# Designing a nanobody against a Streptomyces SseB family protein

A tryptophan in a loop, close to a short helix and surrounded by acidic side chains, marks this site on an SseB family protein from an unclassified Streptomyces. All structures and binding outcomes here are computer predictions, based on a model's assessment of the interface rather than on measurement.

Target sequence: MEGMYRGNGDPTALVDAFRRAAVLVPVTGGGLWSAAMGGVRWIYGFSSEVALARFALTQETSELSDWEYMTVFGARLLDVVIPAVQEPAGVALDVGSDRPMIFPPVMGIVPNAVALDARAGEGMFR

Starting nanobody: DVQLQASGGGSVQAGGSLRLSCVASQNLSRRRIAGWYRQVPGSQRERVALIFGRETEYAGSVEGRFTISRDNAKNSIYLQMNNLKPEDSAVYYCRAVFGRSYWGQGTQVTVSS

Modelled complex:
């Protein structure tokens, strides 16, 4: 996680750092916390407990449960979790922080089978 | 419904210390997000300290002087405030999240120069 916040700006290095990082993923209602935007399902991930807490404090829900989360490597999110979502999906990291990041469903980030730009090349407008 | 009871405020001279306590009517496990806020009349409440799991975070103006802690057995969080300054004078509120946020009633801290 720390390397992702050094401000290098190299997309390949950022993806590599994310893939090696432990990411906290909130679970609510038996599923992963997500939001739809721009035709993509964004799975929320957080680099730390306080990053998750800061975001959670901006949200209110009627459920009276603890904030549960699972910890997974970013690689598992991109290679296993994202393909299982069954719609175009990416990861939104540290939403509401000074340095939010997104990992969209494109080749080089997610497996080609679920990358939007791989499907766009099947004879349709890109 | 959840009740939060804050206490420990008072008047001290600058450089002094106070310890605030907040007791919840329900279990404050590590999975509960909790914190301390303060408010000066005419301003919005500002977050002073946050605790979740094993991690804590502080406003820059109090870092190094204030410490938040949790005692799960007593369903409590605390704010140890050292080296107090007149600008720390405010009403302090605890906050805990049980699905939605619950707030304590507030406790006044007054620091004189």
């Amino acid at each position: 996680m720390e390397g992702m916040y050094r401000g290098n700006g190299d997309p390949t290095a950022l993806v590599d750092a994310f893939r090696r990082a432990a990411v906290l993923v909130p679970v609510t209602g038996g599923g992963l916390w997500s939001a739809a935007m721009g035709g993509v399902r964004w799975i929320y991930g957080f680099s730390s407990e306080v990053a998750l807490a800061r975001f959670a404090l901006t949200q209110e829900t009627s459920e009276l449960s603890d904030w549960e989360y699972m910890t997974v490597f970013g690689a598992r999110l991109l290679d296993v979790v994202i393909p299982a979502v069954q719609e175009p999906a990416g990861v939104a990291l540290d939403v509401g922080s000074d340095r939010p990041m997104i990992f969209p469903p494109v080749m080089g980030i997610v497996p080609n089978a679920v990358a939007l730009d791989a499907r766009a090349g099947e004879g349709m407008f890109r | 419904d959840v009740q939060l009871q804050a206490s420990g405020g008072g008047s001290v001279q600058a450089g002094g210390s106070l310890r605030l306590s907040c007791v919840a009517s329900q279990n404050l496990s590590r999975r509960r997000i909790a914190g301390w806020y303060r408010q000066v009349p005419g301003s919005q409440r500002e977050r002073v300290a946050l605790i979740f799991g094993r991690e804590t975070e502080y406003a820059g103006s109090v870092e190094g002087r204030f410490t938040i802690s949790r005692d799960n057995a007593k369903n409590s969080i605390y704010l140890q405030m050292n080296n107090l300054k007149p600008e720390d004078s405010a009403v302090y509120y605890c906050r805990a999240v049980f699905g939605r946020s619950y707030w304590g009633q507030g406790t006044q801290v007054t620091v004189s120069s």

Numbering runs sequentially along each chain. At the start, the binder's CDR1 lies against target Asp66, Trp67 and Glu68, while CDR2 covers the target helix from Glu49 to Leu57. Each design is made from the best one so far, called the baseline, and compared with it.

## Arg100Gly

Arg100Gly in CDR3 leaves predicted binding about level. The arginine only grazes target Glu60 and Thr61, whereas the glycine makes a main-chain hydrogen bond with Thr61. The long side chain appears dispensable, but the baseline stays as it is.

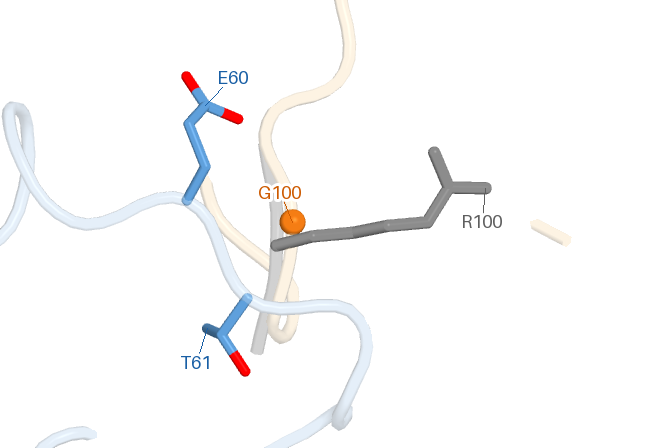
Arg100Gly, with the old side chain in gray, the new residue in orange, and target Glu60 and Thr61 in blue. The close-ups each come from a single predicted structure, whose polar contacts are dashed; only those that persist from model to model count as bonds in the text.

## Ile33Pro + Phe98Tyr

The predicted effect of Ile33Pro + Phe98Tyr is positive, and both swaps enter the baseline. In CDR1, Ile33 rests against target Ala53, Leu57 and Trp67, while proline keeps only Ala53. In CDR3, tyrosine settles against target Leu64, which phenylalanine hardly reaches. Binder Arg31 also gains packing with target Trp67. A stiffer CDR1 or a closer CDR3 fit could be responsible, but neither swap is tested alone.

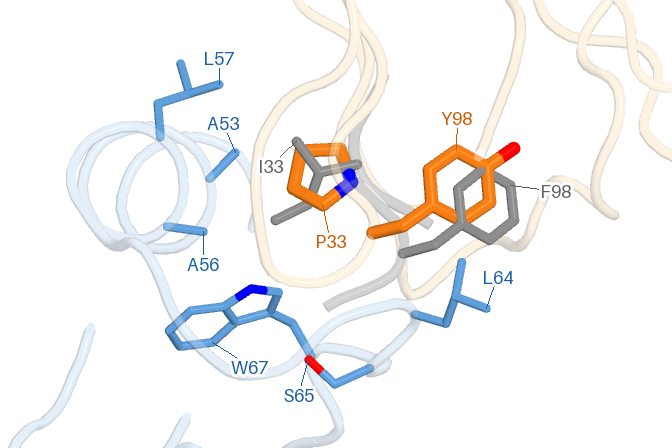
Ile33Pro + Phe98Tyr beside target Ala53, Leu57, Leu64 and Trp67.

## Val97Ala + Tyr102Lys

Val97Ala + Tyr102Lys, both in CDR3, is computed to be roughly neutral and is not kept. Valine skims target Leu57 and Trp67, and alanine nestles against Ala56 and Trp67. Neither residue at binder position 102 holds a steady contact. Binder Pro33 gains packing on the helix while Arg47 and Leu50 lose some, so the changes may cancel.

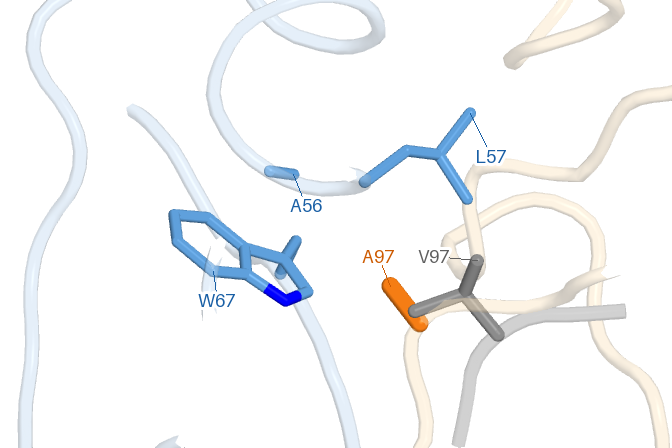
Val97Ala with target Ala56, Leu57 and Trp67.

## Pro33Trp + Val97Ile

Pro33Trp + Val97Ile brings a large predicted loss and is dropped. In the baseline, the proline sits against target Ala53 and the valine lies at the edge of target Leu57 and Trp67. With both enlarged, the binder cannot be placed reliably. Crowding against the helix is a plausible cause, though the blame cannot be divided.

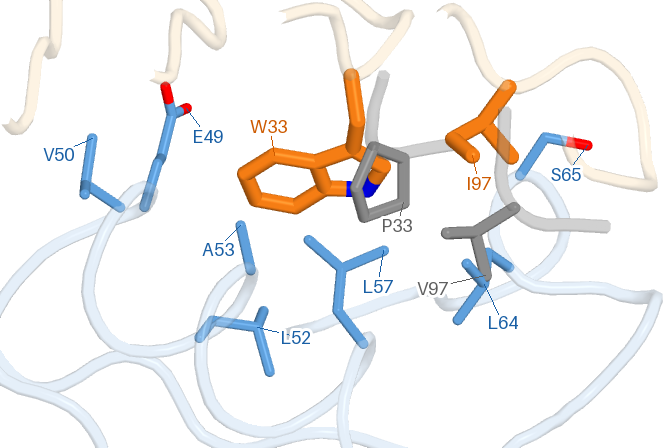
Pro33Trp + Val97Ile with target residues including Glu49, Ala53, Leu57 and Leu64.

## Glu55Val

With Glu55Val in CDR2, the modelled interface deteriorates sharply, so glutamate stays. Binder Glu55 lies near the like charge of target Glu49, which might look like a flaw. However, it also hydrogen-bonds to the backbone of target Glu49 and Val50, at the start of the helix, where exposed amide groups welcome an acceptor. Valine's side chain cannot do this, which may be why no dependable pose emerges.

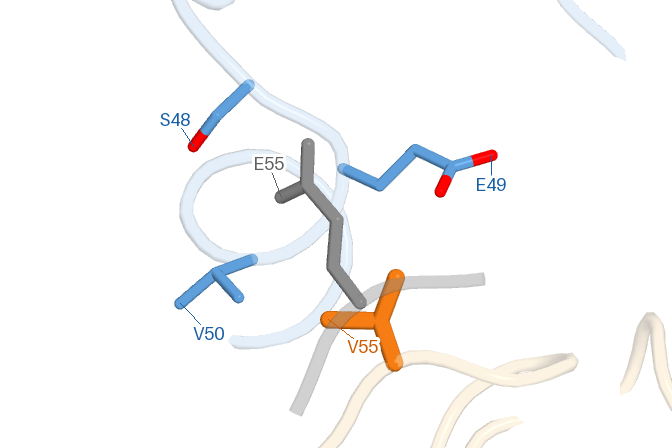
Glu55Val beside target Ser48, Glu49 and Val50.

## Leu50Arg + Val97Trp

Leu50Arg + Val97Trp is computed to be strongly unfavorable and is discarded. Leu50 in CDR2 covers target Ala53 and Leu57, and binder Val97 lightly brushes target Leu57 and Trp67. The variant has no trustworthy pose. A charge on this nonpolar patch, the bulk of tryptophan, or both could account for that.

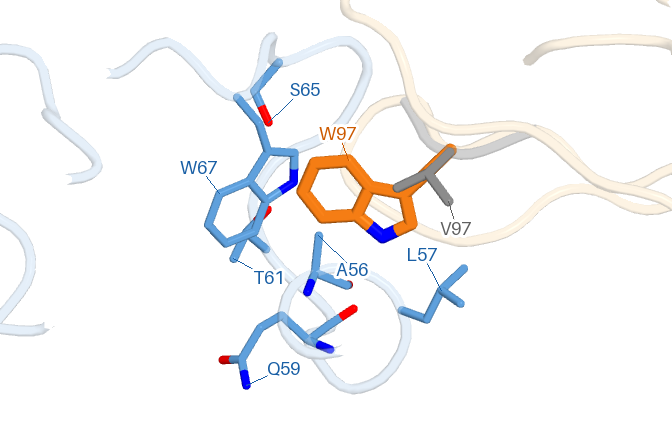
Val97Trp laid onto the earlier design's pose, near target Ala56, Leu57, Thr61 and Trp67.

## Arg32Lys

Arg32Lys in CDR1 yields a predicted gain and is carried forward. Lysine preserves the salt bridge to target Asp66 but gives up arginine's packing against it, and binder Ser29 gains a hydrogen bond to the same aspartate. The slimmer cation may leave room for serine to share this partner. The gain comes despite binder Arg47 now lying near the like charge of target Arg54.

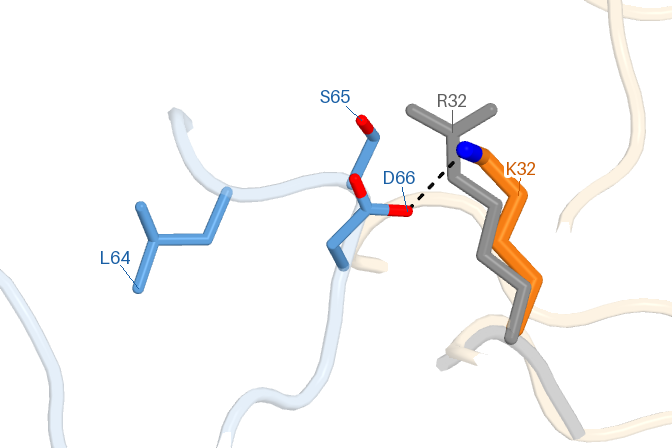
Arg32Lys with target Leu64, Ser65 and Asp66.

## Phe52Tyr + Arg100Tyr

For Phe52Tyr + Arg100Tyr, the predicted effect is strongly negative, and the baseline stands. In CDR2, Tyr52 retains phenylalanine's contacts with target Glu49, Leu52, Ala53, Trp67 and Tyr69, adding a hydrogen bond to the Trp67 backbone. Binder position 100 shifts from target Glu60 to Thr61. Meanwhile, binder Ser29 loses its bond to target Asp66, and Arg31 its packing against target Trp67. Fitting a hydroxyl into the pocket may disturb CDR1, but the paired swaps leave the cause open.

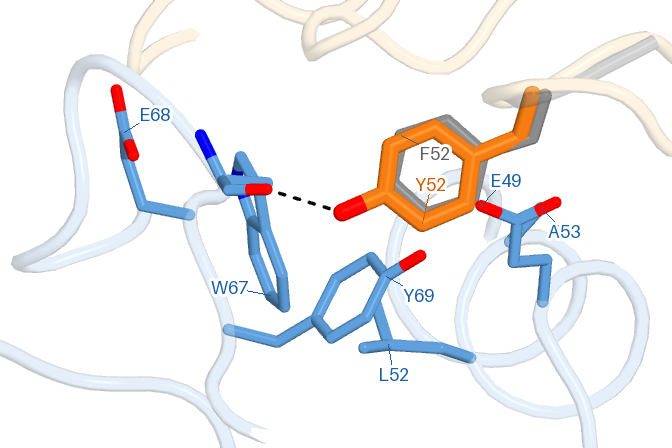
Phe52Tyr among target Glu49, Leu52, Ala53, Trp67 and Tyr69.

## Ser29Lys

A large predicted loss follows Ser29Lys in CDR1, so serine remains. Its hydrogen bond to target Asp66 becomes a salt bridge, but binder Arg31 stops packing against target Asp66 and Glu68. Binder Lys32 already pairs with that aspartate, and another long cation may unsettle the loop more than its charge helps.

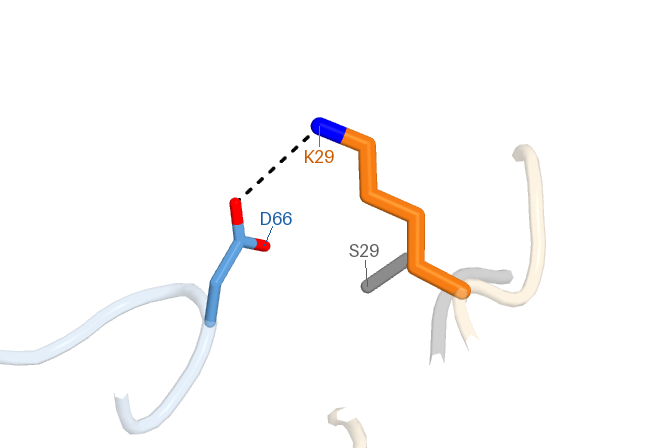
Ser29Lys next to target Asp66.

## Glu57Trp

Glu57Trp in CDR2 makes the modelled interface deteriorate severely and is set aside. The glutamate leans on target Val50 and forms a salt bridge with target Arg54. With tryptophan, the binder finds no convincing placement, possibly because a bulky ring replaces that charge pair.

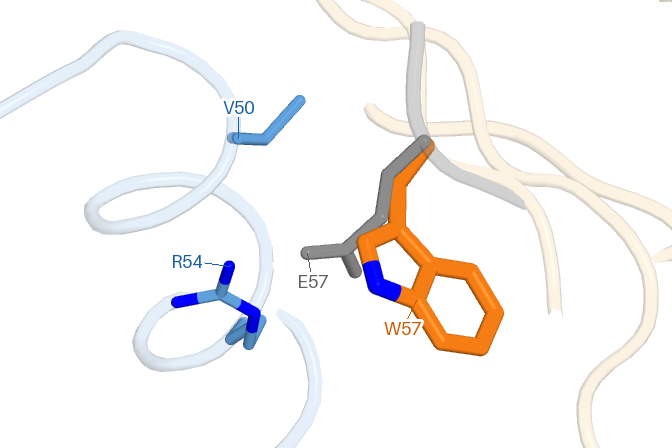
Glu57Trp superimposed on the earlier design's pose, with target Val50 and Arg54.

## Phe52Ala

Phe52Ala is computed to be highly unfavorable, and phenylalanine is retained. Its ring spans the target's helix and the aromatic residues Trp67 and Tyr69, whereas alanine reaches only target Glu49 and Val50. Binder Ser29 and Arg31 also lose contacts with target Asp66. The ring probably anchors the binder between helix and loop.

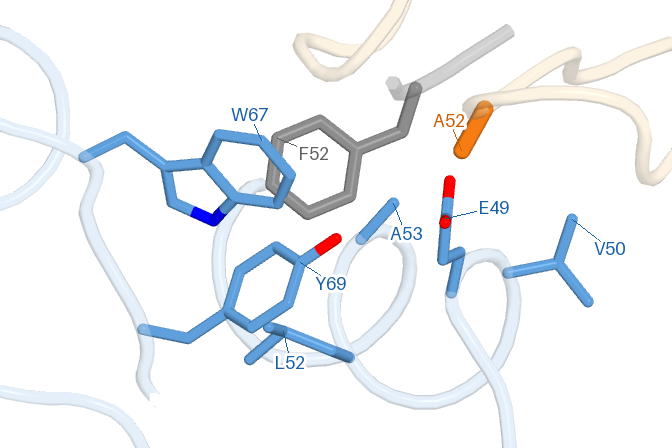
Phe52Ala with target Glu49, Val50, Leu52, Ala53, Trp67 and Tyr69.

## Leu50Gly

The predicted effect of Leu50Gly is heavily negative, leaving the baseline unchanged. Glycine removes the side chain covering target Ala53 and Leu57, and the pose becomes uncertain. Together with the earlier design containing arginine here, this suggests a need for nonpolar bulk, although glycine could also loosen the binder's own strand.

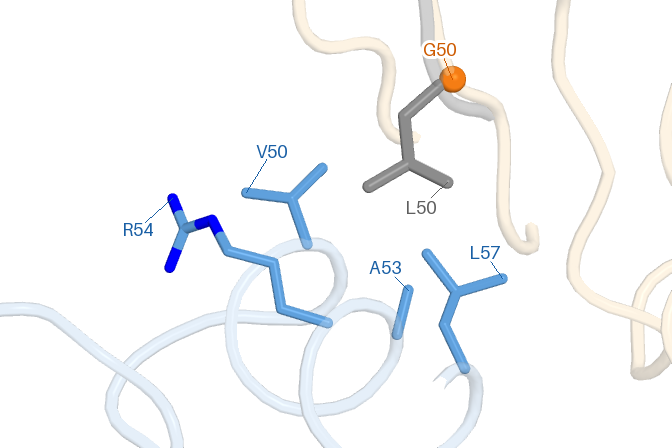
Leu50Gly placed on the earlier design's pose, facing target Val50, Ala53, Arg54 and Leu57.

## Arg100Thr

Arg100Thr makes little predicted difference and is not adopted. In this baseline the arginine rests against target Glu60, while threonine only skirts target Thr61 and Ser62. As with glycine, losing the arginine seems to cost little. A salt bridge from binder Arg31 to target Glu49 also disappears without evident penalty.

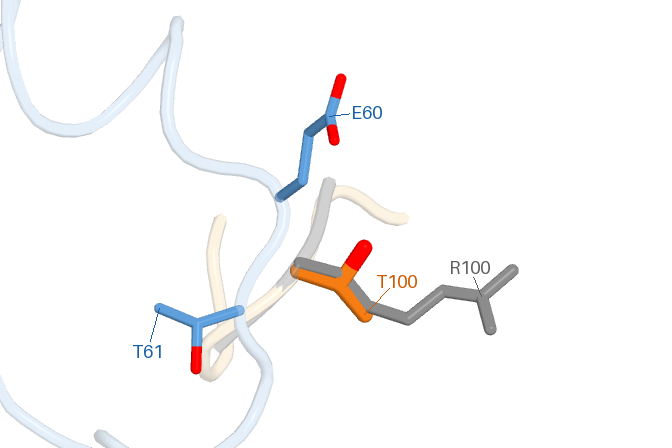
Arg100Thr near target Glu60 and Thr61.

## Ser101Ile

Ser101Ile in CDR3 produces a large predicted loss and goes no further. Serine has marginal contact with target Leu57, and isoleucine is similarly peripheral at Gln59 and Glu60. These local contacts do not explain the result. The effect may be indirect, since binder Arg31 loses its packing with target Trp67 and a hydrogen bond to Tyr69.

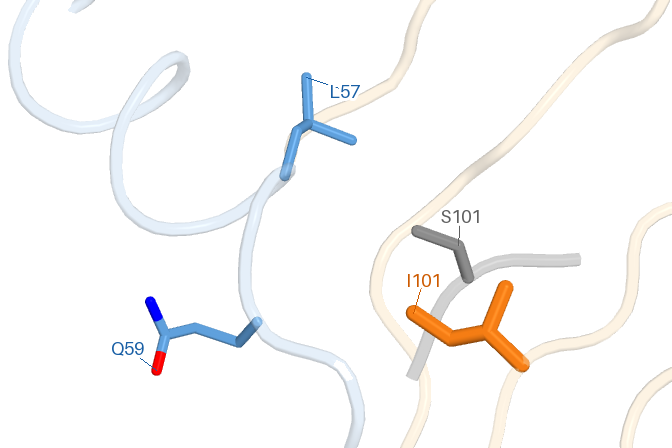
Ser101Ile with target Leu57 and Gln59.

## Arg54Lys

The modelled interface holds about steady with Arg54Lys in CDR2, and the baseline keeps arginine. Either residue hydrogen-bonds to target Glu49 through its own backbone, which probably explains why exchanging one basic side chain for another matters little.

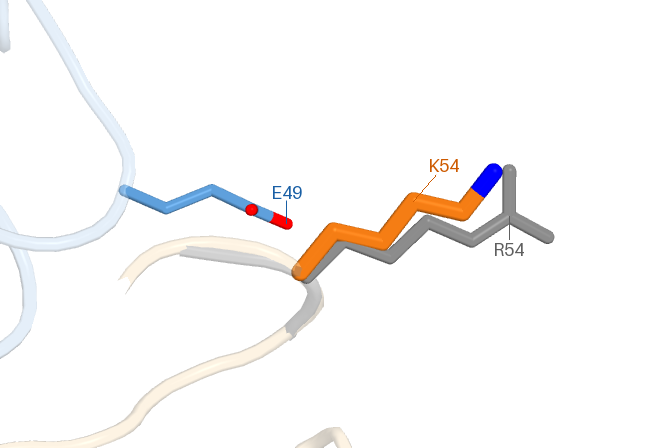
Binder Arg54Lys beside target Glu49.

## Gly99Arg

With Gly99Arg in CDR3, the modelled interface improves, and this design becomes the baseline. Glycine makes main-chain hydrogen bonds with target Thr61 and Leu64. Arginine instead pairs its backbone with that of target Ser62, donates a hydrogen bond to the Glu63 backbone and lies along Ser65. A long hydrogen-bond donor seems well suited to the exposed carbonyls of this acidic loop.

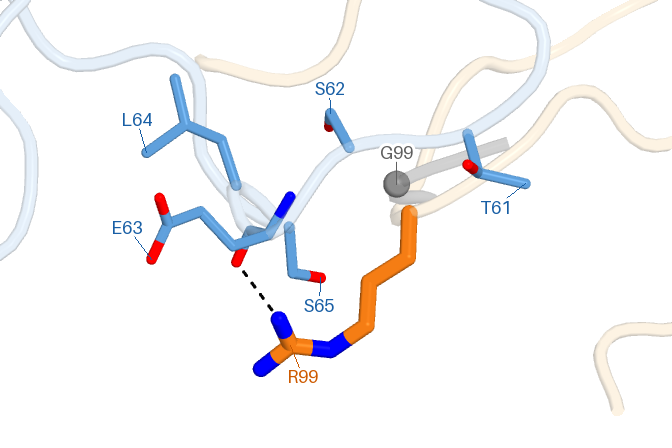
Gly99Arg along target Thr61, Ser62, Glu63, Leu64 and Ser65.

## Glu55Asn + Arg95Leu

Glu55Asn + Arg95Leu is computed to be very unfavorable, and neither swap is kept. In the baseline, binder Glu55 bonds to the start of the target helix, while Arg95 in CDR3 touches target Leu57 and bonds to its backbone at the other end. The variant gives no reliable pose. Asparagine is shorter and uncharged, and leucine's side chain cannot hydrogen-bond, so either swap could release an end of the helix.

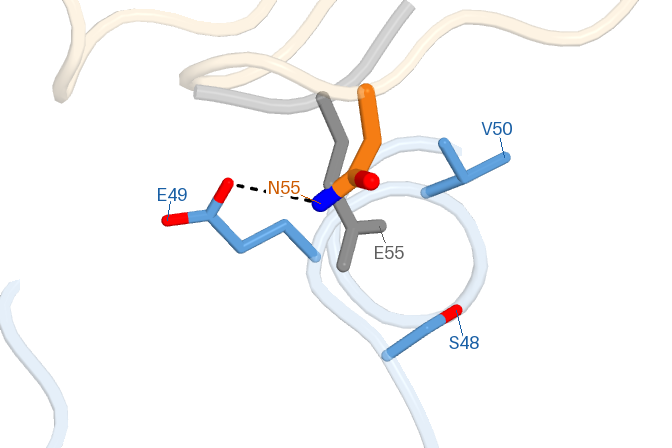
Glu55Asn with target Ser48, Glu49 and Val50.

## Arg32Lys + Ile33Pro + Phe98Tyr + Gly99Arg

The best design overall carries Arg32Lys + Ile33Pro + Phe98Tyr + Gly99Arg. It shows a large predicted gain over the starting nanobody, and its interface is modelled with confidence.

Final sequence: DVQLQASGGGSVQAGGSLRLSCVASQNLSRRKPAGWYRQVPGSQRERVALIFGRETEYAGSVEGRFTISRDNAKNSIYLQMNNLKPEDSAVYYCRAVYRRSYWGQGTQVTVSS

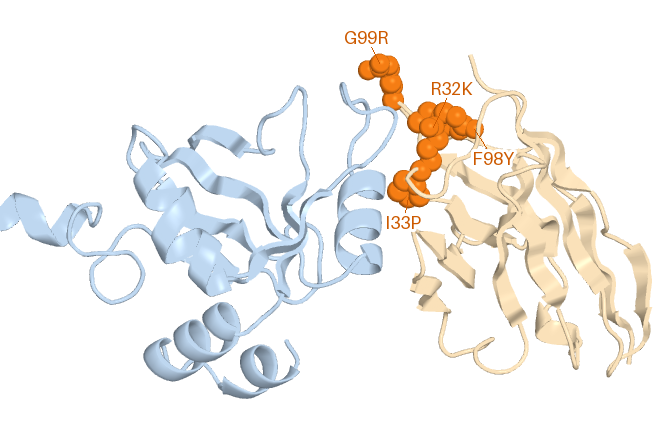
The whole final complex, with the target pale blue, the binder pale orange and the side chains that differ from the start as orange spheres.

## What this target wants from a binder

Along the target helix, the predictions favor closely fitting nonpolar side chains: binder Phe52 between the helix and target Trp67, and binder Leu50 over target Ala53 and Leu57. Binder Pro33 and Tyr98 are favored as a pair. Polar contacts frame this patch, with binder Glu55 at the start of the helix and Glu57 opposite target Arg54. Binder Arg95 holds the far end, though it is never tested alone.

Along the target's acidic loop, the predictions favor a small Ser29 and a cationic Lys32 sharing target Asp66, with binder Arg31 against target Trp67 and Glu68. Arginine at binder position 99 adds a long donor for the loop's backbone. Binder position 100 tolerates glycine or threonine, and position 54 accepts lysine.

The predictions argue against shrinking binder Leu50 or Phe52, replacing Glu55 or Glu57 with hydrophobic residues, and introducing Lys29 or Ile101. Designs that enlarge binder position 97 or put tyrosine at 52 also fare poorly, though always alongside another swap. A new salt bridge or hydrogen bond does not ensure a predicted gain, especially when existing CDR1 contacts are lost with it.